The target is the thioredoxin-like protein YdfQ from Bacillaceae.

Target sequence: MREFKQLTSIAMVKNFVQSHSLTFLFISRPDCSVCHGLFPQVQALMSHYPEIKPGHINADQVPETAGEFSVFTVPVLLLFVEGKEYLREARIVHLQLLDEKVGRIYKNVAG

Starting nanobody, numbered sequentially along the chain: EVQLVESGGGLVQPGRSLTLSCAASGFTFRGYIMGWYRQAPGKQRELVAAIVKDRTEYADSVKGRFTISRDNAKNSIYLQMNSLRPEDTALYYCARILWLDADLDGNVWGQGTQVTVSS

Modelled complex:
Amino acid sequence: MREFKQLTSIAMVKNFVQSHSLTFLFISRPDCSVCHGLFPQVQALMSHYPEIKPGHINADQVPETAGEFSVFTVPVLLLFVEGKEYLREARIVHLQLLDEKVGRIYKNVAG
Amino acid sequence: EVQLVESGGGLVQPGRSLTLSCAASGFTFRGYIMGWYRQAPGKQRELVAAIVKDRTEYADSVKGRFTISRDNAKNSIYLQMNSLRPEDTALYYCARILWLDADLDGNVWGQGTQVTVSS
Repeated sequence: MREFKQLTSIAMVKNFVQSHSLTFLFISRPDCSVCHGLFPQVQALMSHYPEIKPGHINADQVPETAGEFSVFTVPVLLLFVEGKEYLREARIVHLQLLDEKVGRIYKNVAG
Repeated sequence: EVQLVESGGGLVQPGRSLTLSCAASGFTFRGYIMGWYRQAPGKQRELVAAIVKDRTEYADSVKGRFTISRDNAKNSIYLQMNSLRPEDTALYYCARILWLDADLDGNVWGQGTQVTVSS
């Protein structure tokens, strides 16, 4: 399982996305039961993509996430290439489809 | 202190239009989800429209008739309500919304402005 960097301020989030060629954000809230079930599965999925730098945002701790990424609800999963958003999955996340989408982007960037 | 002040409500005939305004203060306006809820007598408070950055959401019952907008320079949101119907009669609340899928306890509310649509 991949360890996700805990991003605890909007400044830290912005710096994280801009500082790496491939970044992945998992946006959740403590009271989100879907998020709790999903996160370990996403951690396992990210183990297949060692060049992706994964980060986690507690949206209750960093409410500016809503304005920064145009987010109404959680969970939200974002993949950035060179600081630009290339993938967004929200609400109901299908893990096999997510893996296929991430894999296509990863091959084109890392491979 | 966070404050939300609504204005623009009133009594109008069916088919007419109104614009609601909400002025916000006491927080970093552009970073938050803002929106309008309404509550008719005997009913639960329901979402009408929400806006964050360049994205909007609408209740199905108002889609195509109502438009939410925001002006970050004036710390304000607006609700343009066209083709008003009697079922739009409600107390309309401006809200700073924590998250659309959270319960309403995390929201900050204005006092509300009454919209009455009647012949």

None of these binders has been made or tested, so all structures and outcomes are computed predictions.

## Step 1: G31Y

Binder Gly31, in CDR1, makes a backbone-to-backbone hydrogen bond with target Gly67. What G31Y does to predicted binding, relative to the start, is improve it greatly, and this variant becomes the current lead.

Tyr31 keeps the hydrogen bond and lays its ring against target Ile10 and Glu64. The added packing probably outweighs two side effects: binder Arg30 nears the like-charged target Lys14, and binder Trp99 loses contact with target Thr73.

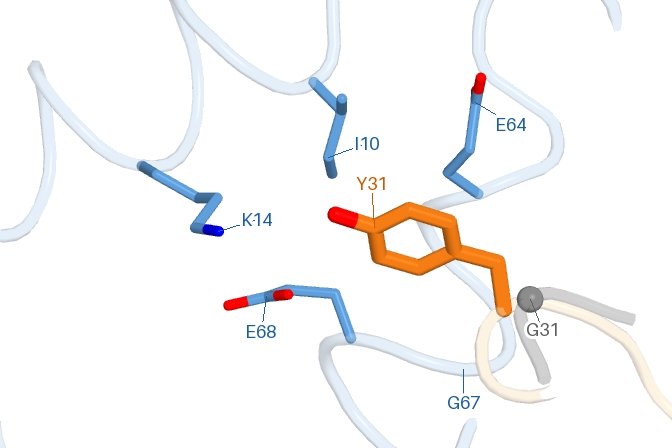
G31Y, with the old residue in gray, the new one in orange, and target Ile10, Lys14, Glu64 and Gly67 in blue. Here and below, any dashes link polar atoms that lie close in one sampled model; some don't hold up in repeat predictions, and the text doesn't count them.

## Step 2: T56H

Binder Thr56, in CDR2, only grazes target Phe72. The computed verdict on T56H is essentially unchanged binding, so the current lead stays. His56 makes the same marginal contact, suggesting that neither side chain contributes much.

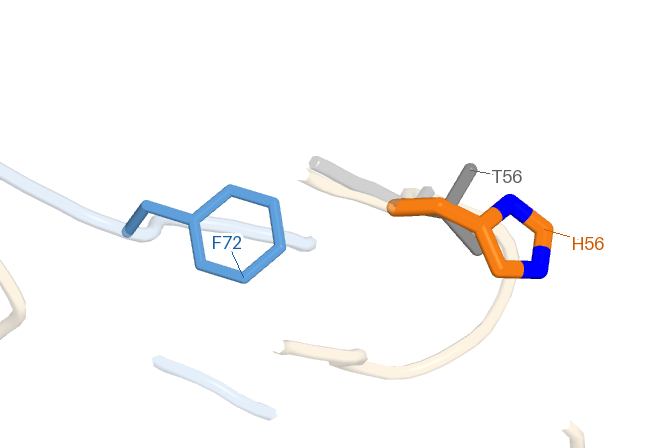
T56H beside target Phe72.

## Step 3: L98R and D103P

Binder Leu98 and Asp103, both in CDR3, have no lasting contact with the target. The L98R/D103P variant outperforms the current lead in predicted binding, and both swaps carry forward.

Arg98 forms a salt bridge with target Asp60, despite lying near the positive target Arg29, which now pairs with binder Asp101. Pro103 still makes no stable contact. The new charge pairs are a plausible reason, but proline may also stiffen the loop, and the two effects cannot be separated.

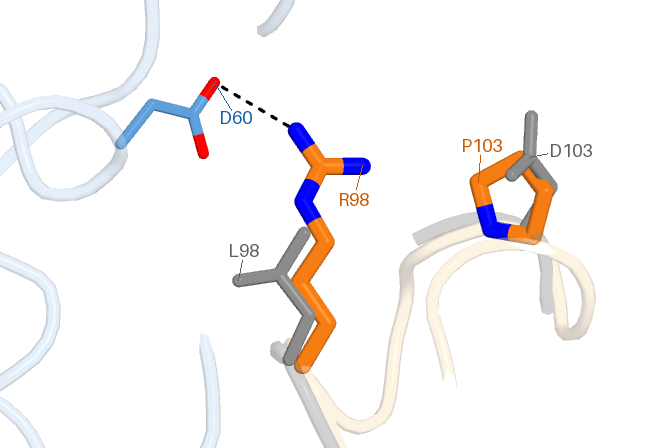
L98R and D103P with target Asp60.

## Step 4: Y31K and E57D

Binder Tyr31 rests on target Ile10 and Glu64, while binder Glu57, in CDR2, touches target Phe72 and forms a salt bridge with target Arg91. What these swaps do to modelled binding is reduce it sharply, and neither is kept.

Lys31 retains the backbone bond and the Glu64 contact, but loses Ile10 and brings positive charge near target Lys14. The shorter Asp57 reaches Phe72 but not Arg91. Lost packing and repulsion may contribute, though neither swap is isolated.

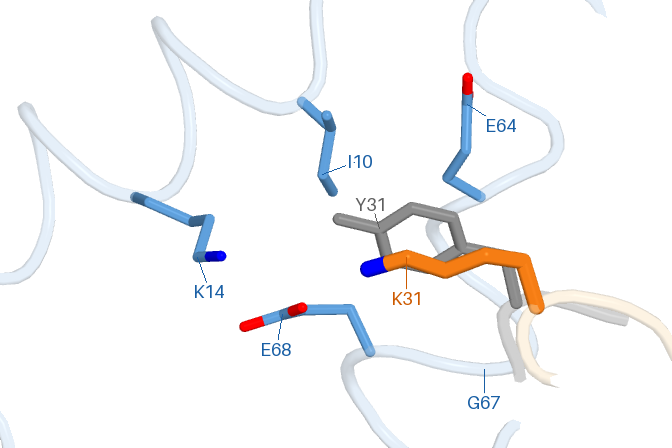
Y31K among target Ile10, Lys14, Glu64 and Gly67.

## Step 5: R30Y and R55Y

Binder Arg30, in CDR1, sits near target Lys14. Binder Arg55, in CDR2, contacts target Ser70 and Phe72, hydrogen-bonds to the Ser70 backbone, and lies near target Arg88. The predicted verdict on R30Y/R55Y is reduced binding, so the pair is dropped.

Tyr30 only brushes target Gly67, and Tyr55 keeps the packing without the hydrogen bond. Binder Lys53 and Asp54 also let go of Ser70, although binder Tyr31 gains a hydrogen bond to Lys14. Loosening the network around Ser70 may cost more than separating like charges saves.

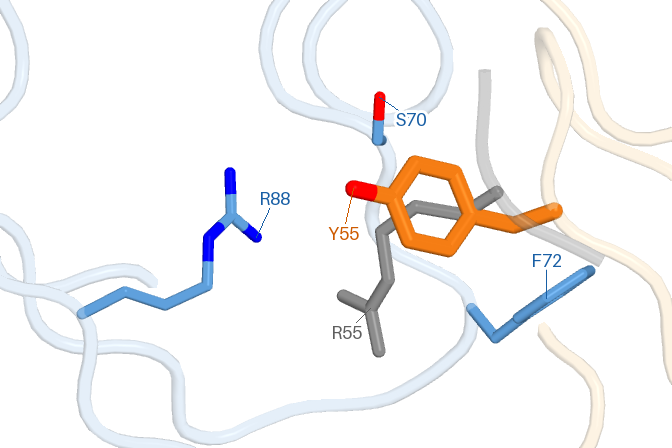
R55Y with target Ser70, Phe72 and Arg88.

## Step 6: R30L

Binder Arg30, the neighbour of target Lys14, now changes alone. The R30L variant underperforms the current lead in computed binding and is set aside.

Leu30 removes the like-charge pairing and merely skims target Gly67. The contacts do not explain the loss, but it suggests that replacing Arg30 could also have mattered in step 5.

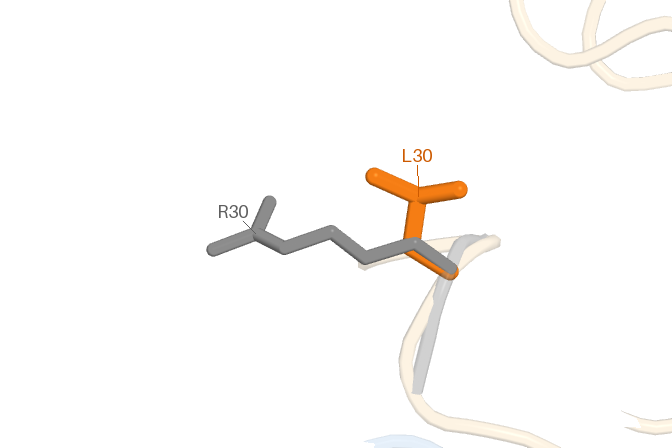
R30L, with no target residue near enough to draw.

## Step 7: Y32T and A102L

Binder Tyr32, in CDR1, leans on target Pro63, and binder Ala102, in CDR3, hardly reaches target Arg29. What Y32T/A102L does to predicted binding is reduce it greatly, so the current lead stands.

Leu102 now presses against Arg29, and binder Tyr31 and Lys53 against target Gly67. However, Thr32 loses Pro63, and binder Arg55 loses its hydrogen bond to target Ser70. Aromatic rings pack well against proline, so the missing ring is a plausible cause, though Leu102 may share the blame.

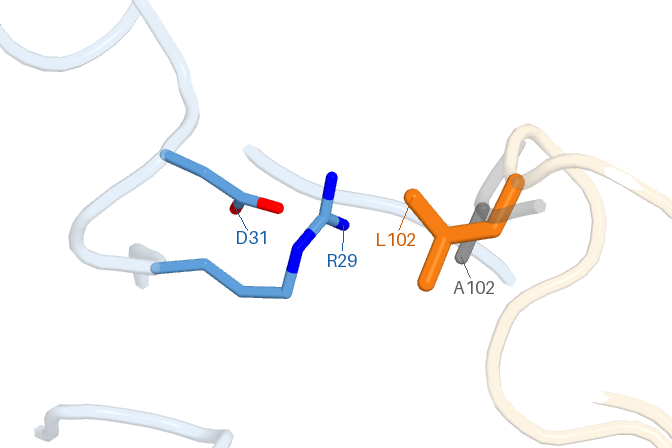
A102L near target Arg29 and Asp31.

## Step 8: E57K

Binder Glu57 lies against target Phe72 and pairs with target Arg91. The E57K variant's modelled binding parallels that of the current lead, which stays.

Lys57 keeps the Phe72 contact while placing a like charge by Arg91. Since charge reversal is tolerated, the salt bridge seems to add little.

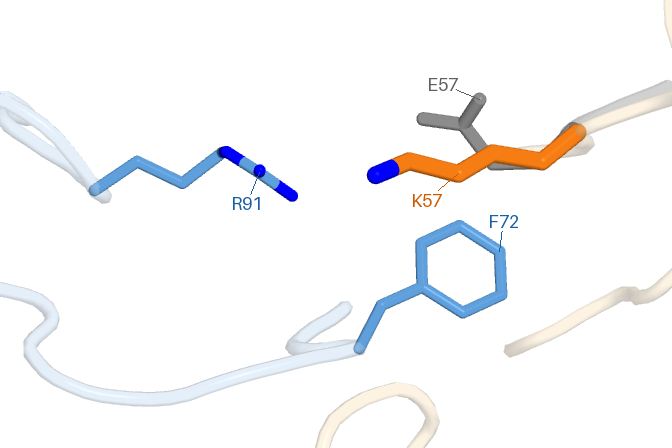
E57K with target Phe72 and Arg91.

## Step 9: Y31V

The ring of binder Tyr31 covers target Ile10 and Glu64. The computed verdict on Y31V is greatly reduced binding, and the swap is discarded.

Val31 holds only the backbone bond to target Gly67, while binder Trp99 regains target Thr73. Valine is hydrophobic but apparently too short to reach the helical surface that tyrosine covers.

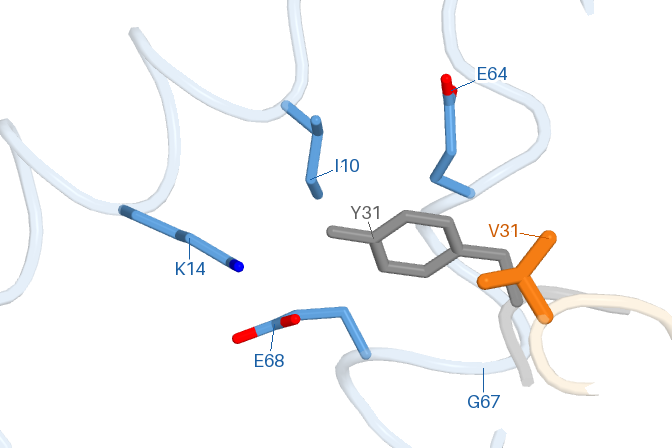
Y31V with target Ile10, Lys14, Glu64 and Gly67.

## Step 10: L100Y

Binder Leu100, in CDR3, meets target Phe72 through both packing and a backbone-to-backbone hydrogen bond. The L100Y variant's predicted binding falls below that of the current lead, so leucine stays.

Tyr100 preserves both interactions, but neighbouring binder Asp101 comes away from target Thr73. The bulkier ring may disturb how the loop sits.

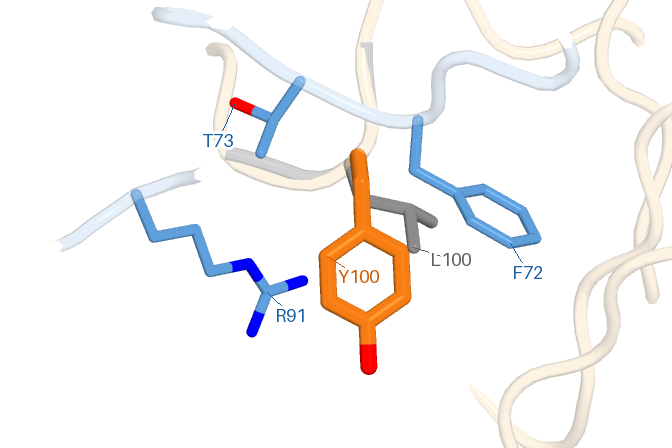
L100Y beside target Phe72, Thr73 and Arg91.

## Step 11: Y32F and V52Y

Binder Tyr32 touches target Pro63, and binder Val52, in CDR2, nestles among target Ala66, Ser70 and Phe72. What these swaps do to expected binding is reduce it severely, and both are dropped.

The variant cannot be placed reliably on the target, so its contacts are unknown. Crowding by the much larger Tyr52 seems a likelier cause than removal of the Tyr32 hydroxyl, but this remains an inference.

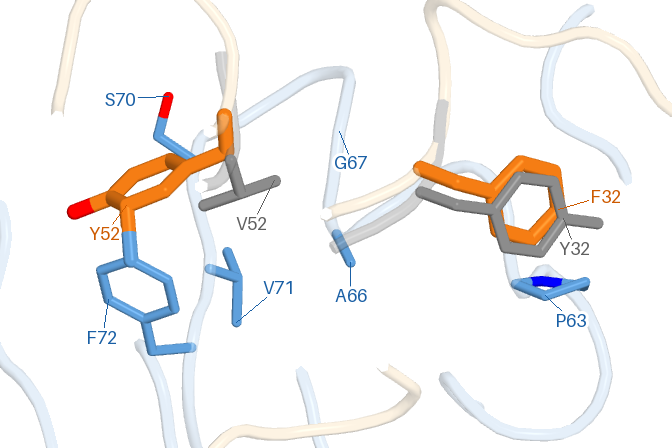
V52Y and Y32F with target Pro63, Ala66, Ser70 and Phe72.

## Step 12: I51W and W99G

Binder Ile51, in CDR2, grazes target Phe72. Binder Trp99, in CDR3, spreads across target Arg29, Ala59, Ala66, Val71 and Phe72. The predicted verdict on I51W/W99G is improved binding, making this the current lead.

Trp51 still only grazes Phe72, and Gly99 scarcely meets Arg29 and Phe72. Elsewhere, binder Arg98 adds a salt bridge to target Asp31, binder Tyr31 hydrogen-bonds to target Lys14, and binder Lys53 reaches target Gly67, while binder Arg55 loses its bond to the target Ser70 backbone. Removing the bulky Trp99 may let the loops settle differently, but neither swap can be credited alone.

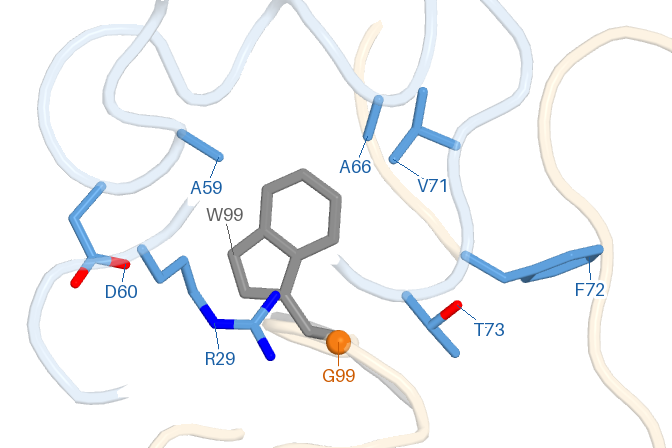
W99G among target Arg29, Ala59, Ala66, Val71 and Phe72.

## Step 13: E57D and L100K

Binder Glu57 and Leu100 both contact target Phe72, and Glu57 also pairs with target Arg91. In modelled binding, the E57D/L100K variant underperforms the current lead by a wide margin and is not kept.

Both positions retain their Phe72 contacts, but Asp57 loses the salt bridge, and binder Arg30 approaches target Lys14. Step 8 argues against the lost bridge as the whole explanation. Placing charged Lys100 at a hydrophobic contact may be costly, as may shortening residue 57.

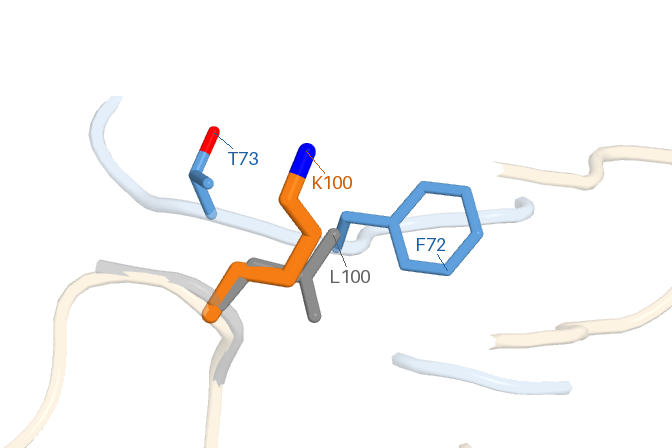
L100K beside target Phe72 and Thr73.

## Step 14: E57K

Binder Glu57, still touching target Phe72 and Arg91, is swapped for lysine in the newer lead. What E57K does to predicted binding is essentially nothing, so glutamate remains.

Lys57 keeps Phe72 and gives up the salt bridge, while binder Arg30 nears target Lys14. Again, charge at position 57 appears to matter little.

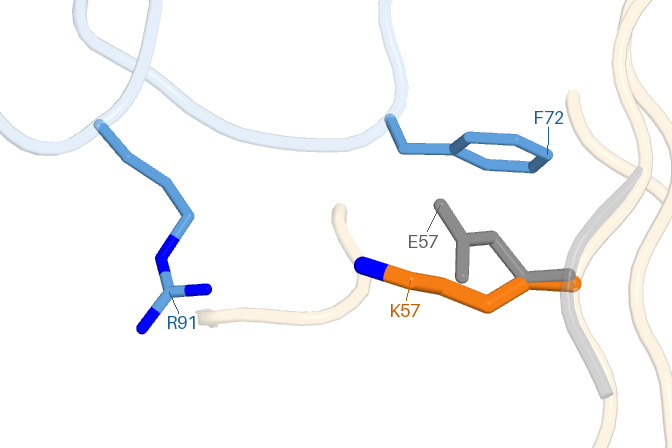
E57K near target Phe72 and Arg91.

## Step 15: Y31H and Y32F

Binder Tyr31 now rests on target Glu64 and hydrogen-bonds to target Lys14 and Gly67, while binder Tyr32 contacts target Pro63. The computed verdict on Y31H/Y32F is reduced binding, so both tyrosines stay.

Both new rings keep their packing, and the backbone bond to Gly67 survives. The Lys14 bond disappears, as does the salt bridge from binder Glu57 to target Arg91. Histidine's shorter reach could explain the decline, though Phe32 may also contribute.

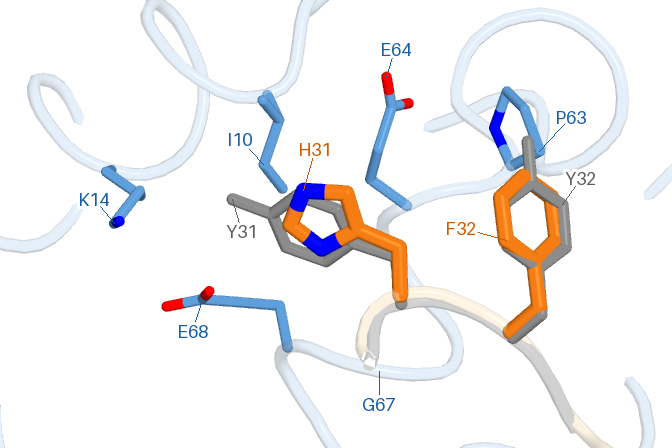
Y31H and Y32F with target Lys14, Pro63, Glu64 and Gly67.

## Step 16: V52L

Binder Val52 sits among target Ala66, Ser70 and Phe72. The V52L variant's predicted binding falls far short of the current lead's, and valine is retained.

Leu52 adds a contact with target Val71, but its binder neighbours lose packing: Ile33 with Ala66, Ala50 with Phe72, and Arg55 with Ser70. Even a slightly larger side chain seems to wedge this patch apart.

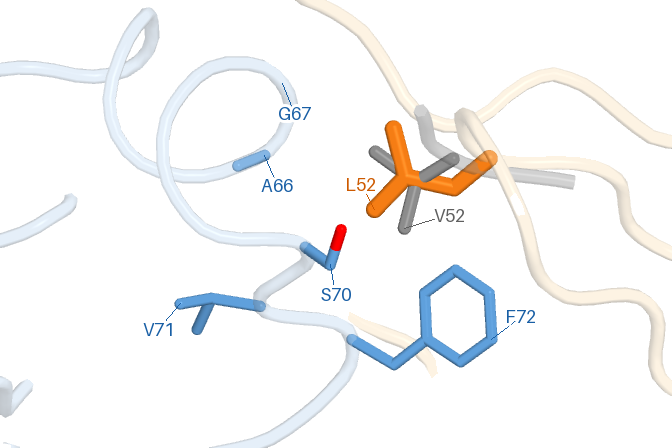
V52L among target Ala66, Ser70, Val71 and Phe72.

## Final design

The best design of the series carries G31Y, I51W, L98R, W99G and D103P. It is predicted to bind far better than the start, with a confidently modelled interface.

Final sequence: EVQLVESGGGLVQPGRSLTLSCAASGFTFRYYIMGWYRQAPGKQRELVAAWVKDRTEYADSVKGRFTISRDNAKNSIYLQMNSLRPEDTALYYCARIRGLDAPLDGNVWGQGTQVTVSS

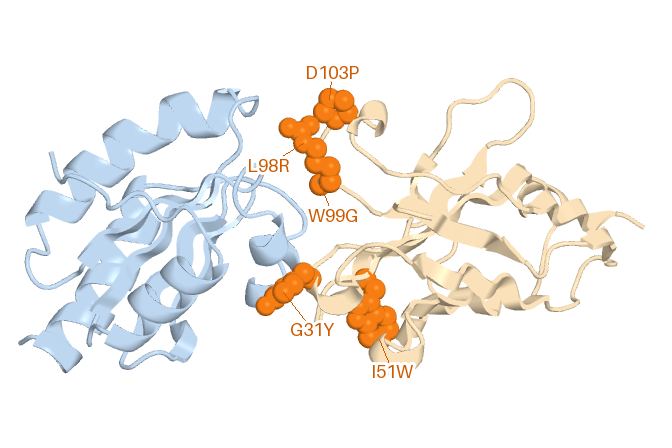
The final complex, with the target in pale blue, the binder in pale orange, and side chains that differ from the start as orange spheres.

## What the predictions favor

The modelled interface centres on target Phe72, surrounded by binder Ile33, Ala50, Val52, Arg55, Glu57 and Leu100. Here the predictions favor compact valine at 52 and leucine at 100, while 57 accepts glutamate or lysine.

Against the target's helices, they favor tyrosine at binder position 31, the clearest single gain, and probably an aromatic ring at 32. Polar contacts complete the site: binder Asp54 with target Ser70, binder Arg98 with target Asp31 and Asp60, and binder Asp101 with target Arg29. Binder position 99 needs no large side chain, at least alongside Trp51.

Changes to avoid in the binder are enlarging Val52, shrinking Tyr31, and putting leucine at 30 or tyrosine at 100. Lysine at 31 or 100 and aspartate at 57 are also suspect, although they appear only in paired swaps.